The target is the molybdenum cofactor biosynthesis protein MoaE from Thermoleophilia.

Target sequence: MLLAGDELALIPPVSGGSLETGPHVAIRPEPLSLDELARRVRDPRAGAVVTFAGVTRDVDLLEYEAYAEMALESMREIVHGAIERNGLCAAAAEHRVGVVPLGEPSVLVAASAAHRGEAFTGAREIIDAIKARAPIWKVEVEGGERRWVEGTVPDA

Starting minibinder: REVDVYVNFDPRYTFSSASVRLDDDHHINVAAKLLSDTTADLYLRFKDKENNEIIARERISETEDGKLQGTFRFTSGGEEFEITIHIRRQ

This is the structural model for those sequences.
Amino acid sequence: MLLAGDELALIPPVSGGSLETGPHVAIRPEPLSLDELARRVRDPRAGAVVTFAGVTRDVDLLEYEAYAEMALESMREIVHGAIERNGLCAAAAEHRVGVVPLGEPSVLVAASAAHRGEAFTGAREIIDAIKARAPIWKVEVEGGERRWVEGTVPDA
Amino acid sequence: REVDVYVNFDPRYTFSSASVRLDDDHHINVAAKLLSDTTADLYLRFKDKENNEIIARERISETEDGKLQGTFRFTSGGEEFEITIHIRRQ
């Protein structure tokens, strides 16, 4: 039962892949593990695994907000499409929400493929699309000051 | 205050988003999902400097002239806002 005024109880951290047909994606407040994500894309056909970590730099921390259900759906679509377009063996992505201190990852991508070319291209496609299209937003915090970061607007 | 927000879509994806800082005190986050060639779901989250939020959702359909857009009207801090979200396909 959802109580009005609070976005609690029924908006859990959402993890895809295990309960639905499709690649692993997740949005959660806990620290992310690159090793765990890399394990999820292991495949006997894969001779290459490429990983990417987007980490907080230059400011004290980043704070991430997401419309979780739509963000998860968008990430799943992005990863699935990248697998098909690049012939990947597997791919996965996770994004952290809430506070992400300096030096900690906010987003991880892993892609595996028979050869390194496809793995690099697939991983790059996934992270670029997440940054450009996913409903995940960030606020920079420096010296106690909050500053909203403009979204992805290709041109003026 | 009247504000136009543009959400640009990549043809490979059915989702897109935008984030707009109106001024030091007001920020808008927008997400959109295409449901068909002519329909979409719009989501808006509006924040002020005290972190008060207005969340709005609307399913929209393409007009006869081919526009896919929705307008949200609300008051925050005594000021009236009219936010029009435009879907653009490239």
């Amino acid at each position: 039962m959802l109580l009005a005024g609070d976005e609690l109880a029924l908006i859990p951290p959402v993890s895809g892949g295990s309960l639905e047909t499709g690649p692993h994606v997740a949005i959660r407040p806990e620290p992310l593990s690159l090793d765990e994500l890399a394990r999820r894309v292991r495949d006997p056909r894969a001779g290459a695994v490429v990983t990417f970590a987007g980490v907080t730099r230059d400011v004290d921390l980043l704070e991430y907000e997401a419309y979780a259900e739509m963000a998860l759906e968008s990430m799943r679509e992005i990863v699935h499409g990248a697998i098909e377009r690049n012939g990947l063996c597997a791919a996965a992505a996770e994004h952290r929400v809430g506070v992400v201190p300096l030096g900690e990852p906010s987003v991880l991508v892993a892609a595996s493929a028979a050869h390194r070319g496809e793995a690099f291209t697939g991983a790059r496609e996934i992270i670029d699309a997440i940054k450009a299209r996913a409903p995940i937003w960030k606020v920079e915090v420096e010296g106690g000051e909050r500053r909203w970061v403009e979204g992805t607007v290709p041109d003026a | 205050r009247e504000v136009d927000v543009y959400v640009n879509f990549d043809p490979r994806y059915t989702f897109s988003s935008a984030s707009v800082r109106l001024d030091d005190d007001h920020h808008i986050n927008v997400a959109a999902k295409l449901l068909s060639d002519t329909t979409a779901d719009l989501y808006l989250r509006f924040k002020d400097k005290e972190n008060n939020e207005i969340i709005a959702r609307e399913r929209i359909s393409e007009t006869e002239d081919g526009k896919l857009q929705g307008t949200f009207r609300f008051t925050s801090g005594g000021e009236e806002f009219e936010i029009t979200i435009h879907i653009r396909r490239q």

All structures and changes in binding described here were computed, and none was measured.

Round 1 made the swaps F15Q+A31W in the binder. F15 had rested against the target's helical residues M70, E73, S74 and E77, and A31 against its P135 and W137. Predicted affinity decreased. Q15 kept only E73 and S74, while W31 traded W137 for M70. Thinner coverage of the helix or crowding by the tryptophan could have been responsible, and the starting design remained the baseline.

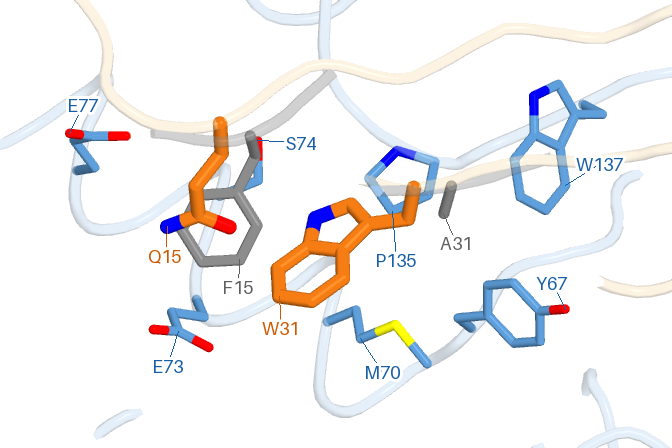
F15Q+A31W near target M70, E73, P135 and W137, with old side chains in gray, new ones in orange and target residues in blue. Throughout, dashed lines are the polar contacts of just the one model drawn; the text counts only contacts that most of the models share.

Round 2 tried D10G+R12G in a binder loop. D10 had only grazed the target's R133, whereas R12 formed a salt bridge with target E125 and lay against the similarly charged R85. Predicted affinity was essentially unchanged, so neither swap was kept. The glycines made only faint contact. Losing the salt bridge may have been offset by relief of the repulsion between the arginines.

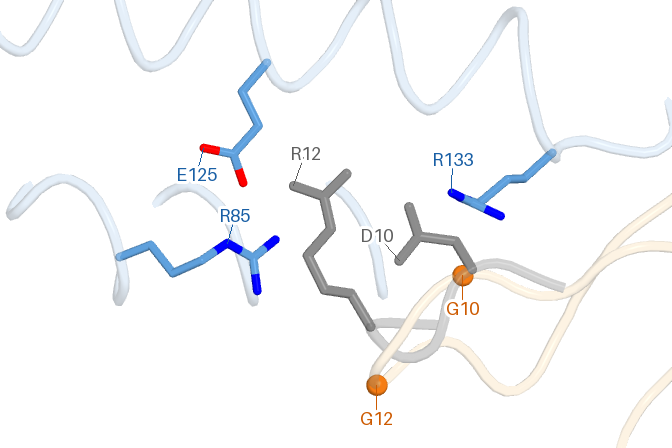
D10G+R12G with target R85, E125 and R133.

In round 3 the swaps were Y13Q+A32F. Y13 had nestled against the target's E77, I78 and A129 and hydrogen bonded to its R85, while A32 just brushed target M70. Predicted affinity decreased sharply, and the pair was dropped. The binder could not be placed reliably, leaving no new contacts to interpret. Removal of a well-seated aromatic ring was a plausible cause, though the bulk added at 32 could also have mattered.

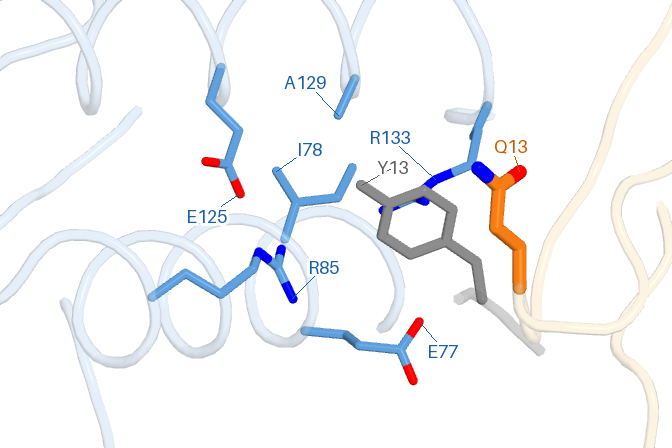
Y13Q with target E77, I78, R85 and A129.

Round 4 combined Y13V+S17F. Besides the tyrosine, this replaced a serine that hydrogen bonded to the target backbone at R133 and A134 and touched P135. The result was a large decrease in predicted affinity, again without a trustworthy binding mode, and the baseline stood. Valine lacks tyrosine's reach and phenylalanine lacks serine's hydroxyl, so either swap might have removed an anchor.

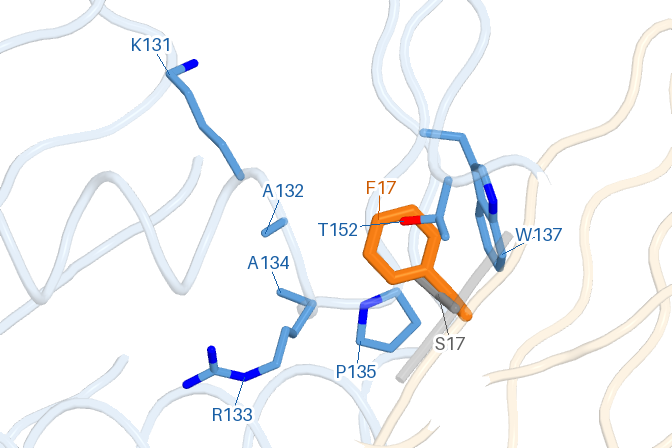
S17F with target R133, A134 and P135.

Round 5 tested S17N+V30F, changing that same backbone-binding serine and a valine at the fringe of the target's W137. Predicted affinity went down, and both were discarded. N17 kept the serine's partners and added target A132, while F30 stayed marginal. Elsewhere, binder N8 lost its hydrogen bond to target R133 and binder R12 its salt bridge. The longer side chain at 17 may have nudged its neighbors out of place.

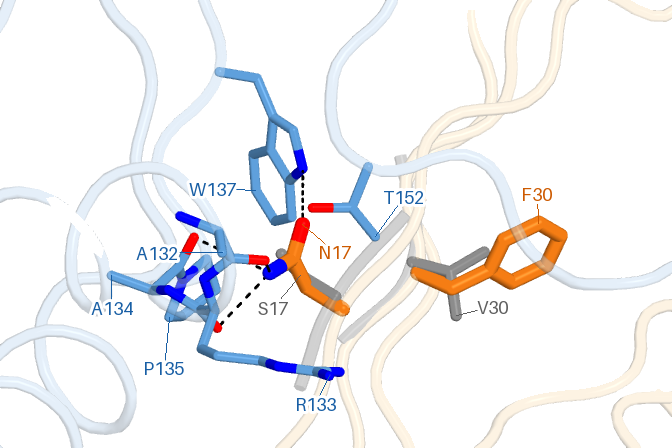
S17N+V30F with target A132, R133, A134 and W137.

Round 6 introduced S19L+V30A. S19 had skimmed the target's W137 and V149 through G151, and V30 had only slight contact with W137. This pair lowered predicted affinity and was not retained. L19 settled against target E150, but binder A31 slipped from target P135 and W137 toward M70. The leucine may have displaced the sheet, or the loss of valine, which favors strands, may have loosened it.

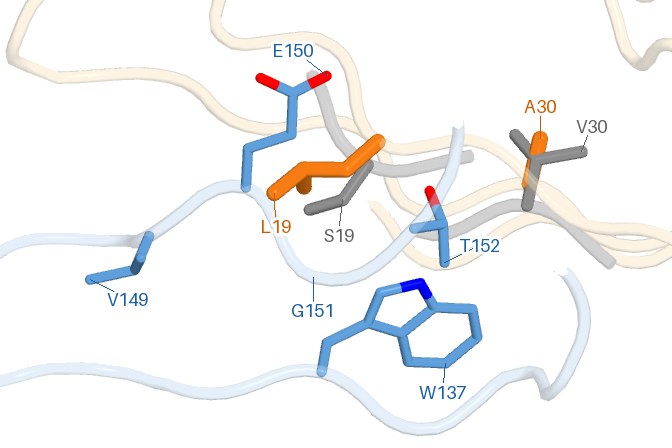
S19L+V30A with target W137, V149, E150 and G151.

Round 7 brought F15H+R21I. F15 had covered the target helix from M70 to E77, and R21 had sat near another positive charge, the target's R147. Predicted affinity increased, and this design became the baseline. H15 still lay against target M70, E73 and S74 and now hydrogen bonded to E73 and E77. I21 fitted against target W148, V149 and E150. A polar ring probably suited the acidic helix, and isoleucine replaced a likely repulsion with packing, but their separate contributions were unknown.

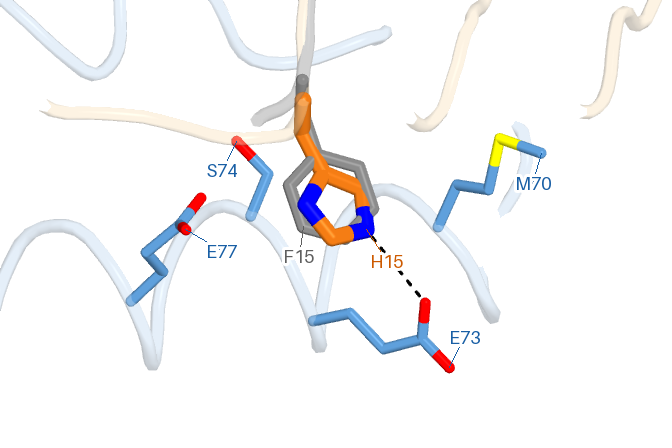
F15H with target M70, E73, S74 and E77.

Round 8 applied F9Y+Y13R to the new baseline. F9 had been only at the edge of the target's R133, while Y13 held its earlier contacts and now leaned on R133 too. A steep decrease in predicted affinity ruled the pair out, and no dependable complex emerged. An arginine at 13 would have faced target R85 and R133, inviting repulsion. More generally, Q, V and R all lacked the aromatic ring, although each came with a second swap.

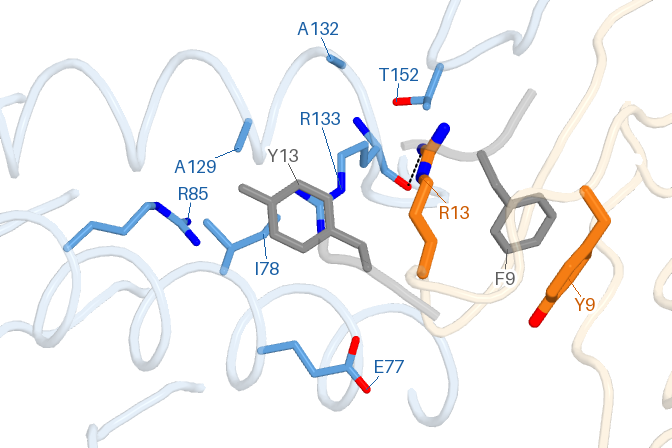
F9Y+Y13R with target E77, I78, R85 and R133.

For round 9, the swaps were Y43L+R57L. Y43 had lain against the target's Y67 and W137, and R57 was by then only loosely touching Y67. Predicted affinity fell, leaving the baseline in place. L43 contacted target Y67 and M70 but no longer W137, and L57 made no lasting contact. Binder H15 and K33 both lost target M70. Leucine may have been a poor substitute for a flat ring among aromatic neighbors.

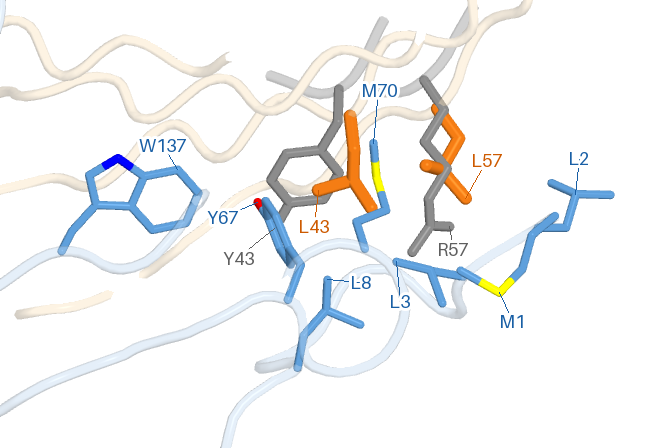
Y43L+R57L with target Y67, M70 and W137.

Round 10 paired T14V+A31P. T14 had hydrogen bonded to the target's E77 through both its side chain and its backbone, and A31 had touched target P135. Predicted affinity decreased substantially, so the swaps were rejected. V14 retained only the backbone bond, P31 reached target Y67 and M70 as well as P135, and the binder shifted position. Proline tends to distort a strand, which could have compounded the loss of the threonine hydroxyl.

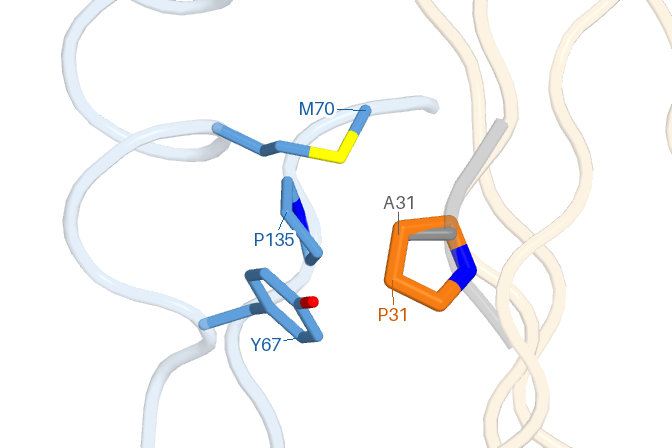
A31P with target Y67, M70 and P135.

Round 11 examined I21V+K33Y. I21 had spanned the target's W148, V149 and E150, while K33 lay along target M70 and formed a salt bridge with E73. Here predicted affinity declined, and the baseline held. V21 reached only E150, and Y33 lost the salt bridge and hardly met M70. Both swaps gave up plausible sources of binding, so neither could be singled out.

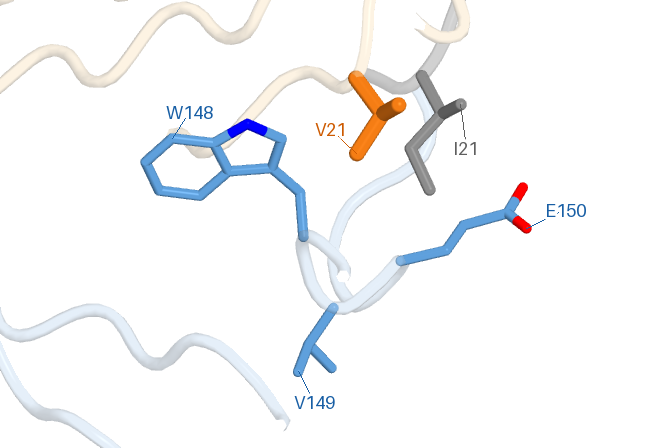
I21V with target W148, V149 and E150.

Round 12 used S19L+A31F, replacing the serine lightly touching the target's W137 and V149 through G151, and the alanine beside its P135. Predicted affinity dropped a long way, and neither swap survived. L19 met target W137 and W148 and made a backbone hydrogen bond with T152, while F31 spread over target Y67, M70 and P135. However, binder Y13, H15 and I21 lost target R133, M70 and V149, respectively. The added bulk seemed to win local contacts at the expense of the wider fit.

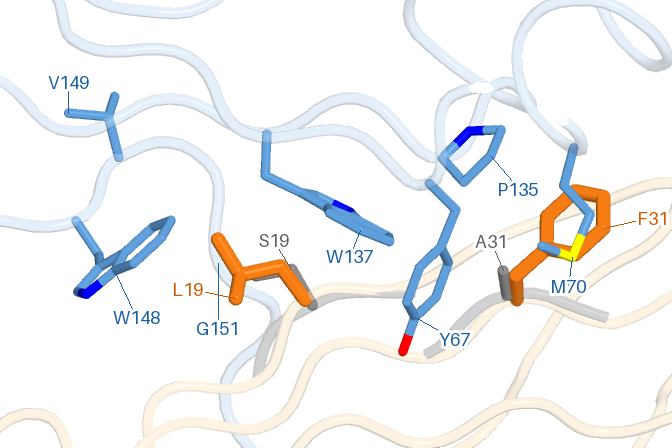
S19L+A31F with target Y67, M70, P135, W137 and W148.

Round 13 turned to S17Y+Y43N. S17 had been hydrogen bonded to the target backbone at R133 and A134, and Y43 had adjoined target Y67 and W137. The decrease in predicted affinity was large, and the baseline was kept. Y17 lay across target A132 through P135 and bonded to the backbone of K131, but the serine's hydrogen bonds were gone. N43, like L43 earlier, exchanged target W137 for M70. Taken with F17 and N17, this suggested that position 17 favored a small side chain.

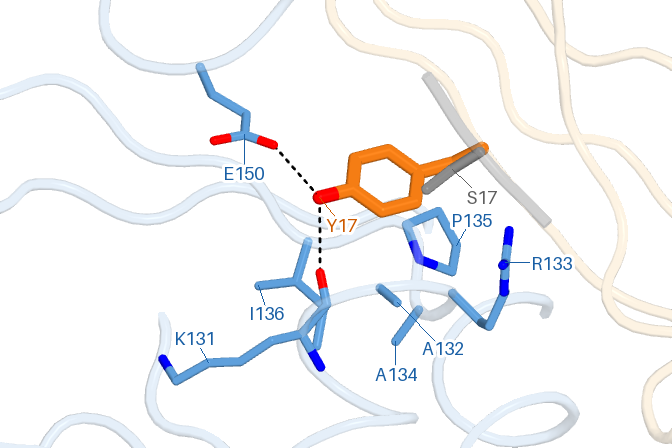
S17Y with target K131, A132, R133, A134 and P135.

Round 14 made H27A+R45Q. H27 had rested on the target's W148, and R45 had formed a salt bridge with its E65. Predicted affinity rose, and both swaps were carried into the baseline. A27 still touched W148, Q45 hydrogen bonded to E65, and binder I21 lost target V149. The contacts did not explain the gain. Smaller side chains may have let the surfaces settle together more easily.

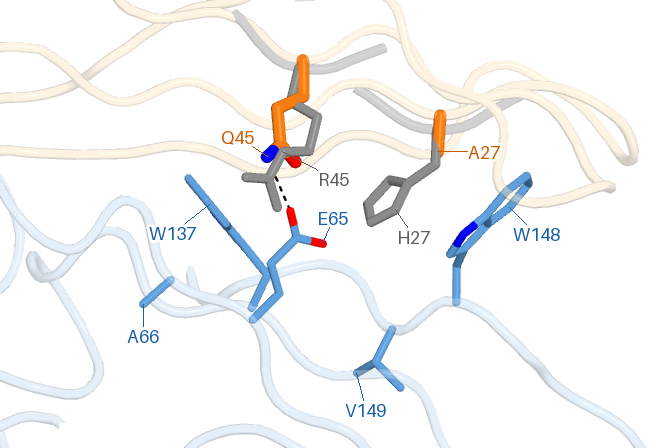
H27A+R45Q with target E65, W137 and W148.

In round 15, S16D+E62S changed a serine hydrogen bonded to the target's R133 and a glutamate with no persistent target contact. Predicted affinity stayed about level, and the pair was not adopted. D16 formed a salt bridge with R133, and S62 stayed off the interface. Meanwhile, binder R12 lost its bridge to target E125 and binder H15 its hydrogen bond to target E77, so gains and losses may have canceled.

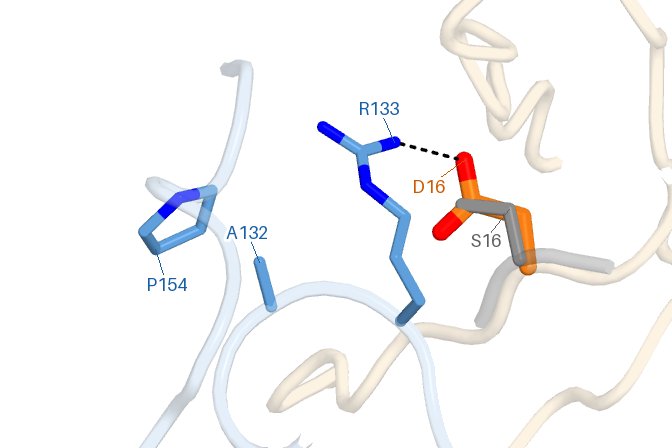
S16D with target A132, R133 and P154.

Round 16 tried D25N+H26Y, at two binder positions that only brushed the target's W148. There was no appreciable change in predicted affinity, and the baseline stayed. N25 and Y26 were just as peripheral, which probably explained why their chemistry mattered little.

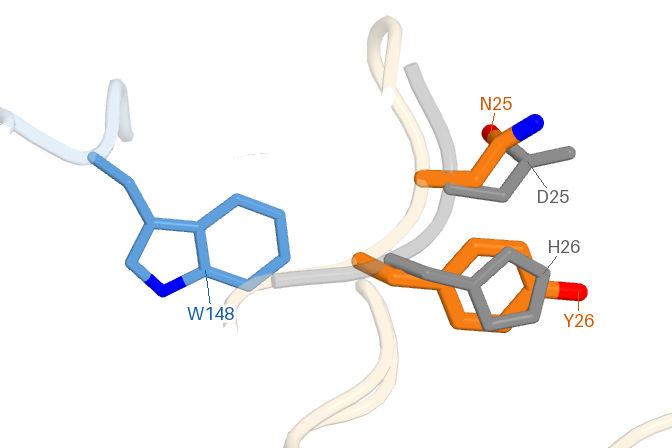
D25N+H26Y with target W148.

Round 17 tested D23S+S76D. D23 had made glancing contact with the target's W148, and S76 had no consistent partner on the target. Predicted affinity held roughly steady, so these were left out. Neither new residue engaged the target. Binder N51 picked up target R146 while binder I21 lost a backbone hydrogen bond to target E150, apparently with little net effect.

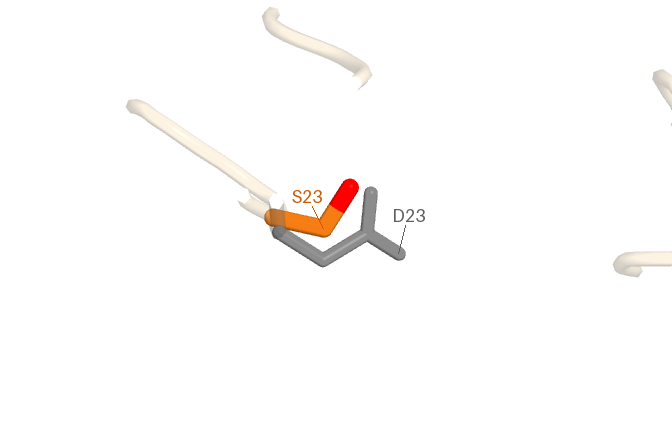
D23S, with no target residue near enough to be drawn.

Round 18 combined N8D+D25N. N8 had made a backbone hydrogen bond with the target's R133 and touched its P154, while D25 bordered target W148. Predicted affinity was much the same, and the baseline was unchanged. D8 kept the hydrogen bond, lost P154 and formed no salt bridge, and N25 remained marginal. A bond made through the backbone probably depended little on which of these similar side chains was present.

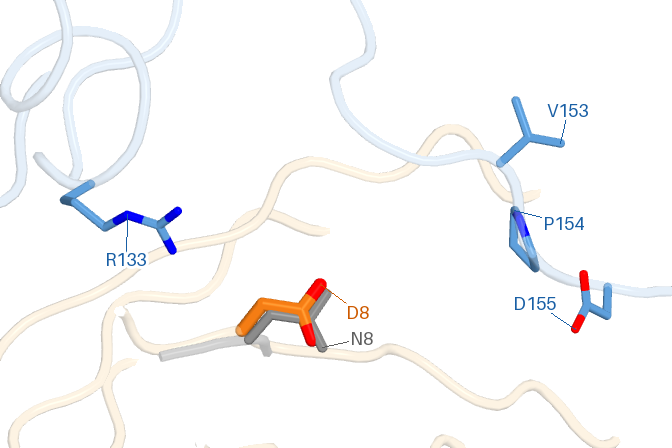
N8D with target R133, P154 and D155.

The best design was the one from round 14, carrying F15H+R21I+H27A+R45Q. Its modelled interface was confident, and its predicted affinity was far higher than that of the starting design.

Final sequence: REVDVYVNFDPRYTHSSASVILDDDHAINVAAKLLSDTTADLYLQFKDKENNEIIARERISETEDGKLQGTFRFTSGGEEFEITIHIRRQ

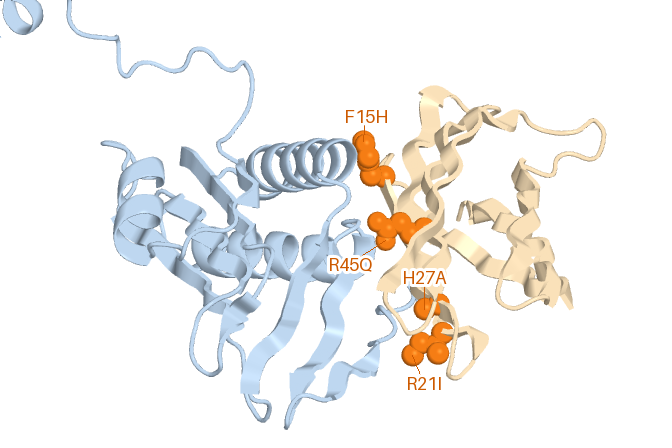
The whole final complex, with the target in pale blue, the binder in pale orange and the side chains that differ from the start as orange spheres.

Because swaps always came in pairs, the preferences at individual positions are inferences. Along the target's helices, the predictions favored an aromatic ring with a hydroxyl at binder position 13, covering target I78 and A129 and bonding to R85. They also favored polar partners for the target's E73 and E77, supplied by binder T14, H15 and K33, with the last two also resting on target M70.

Near the target's R133 through W137, the predictions favored small residues: serine at binder position 17 to bond with the backbone, alanine at 31, and serine at 19. Binder Y43 appeared to suit target Y67. Around target W148, the preferred design had a hydrophobic isoleucine at 21 and a compact alanine at 27, and a neutral glutamine at 45 was enough for target E65.

The changes to avoid, by these predictions, were removing the ring at binder position 13 or 43, enlarging 17, 19 or 31, and putting proline at 31. Positive charge at 21, next to target R147, also looked unhelpful. Extra contacts or a new salt bridge did not by themselves raise predicted affinity, and the swaps tried at the rim, at binder positions 23, 25 and 26, made little difference.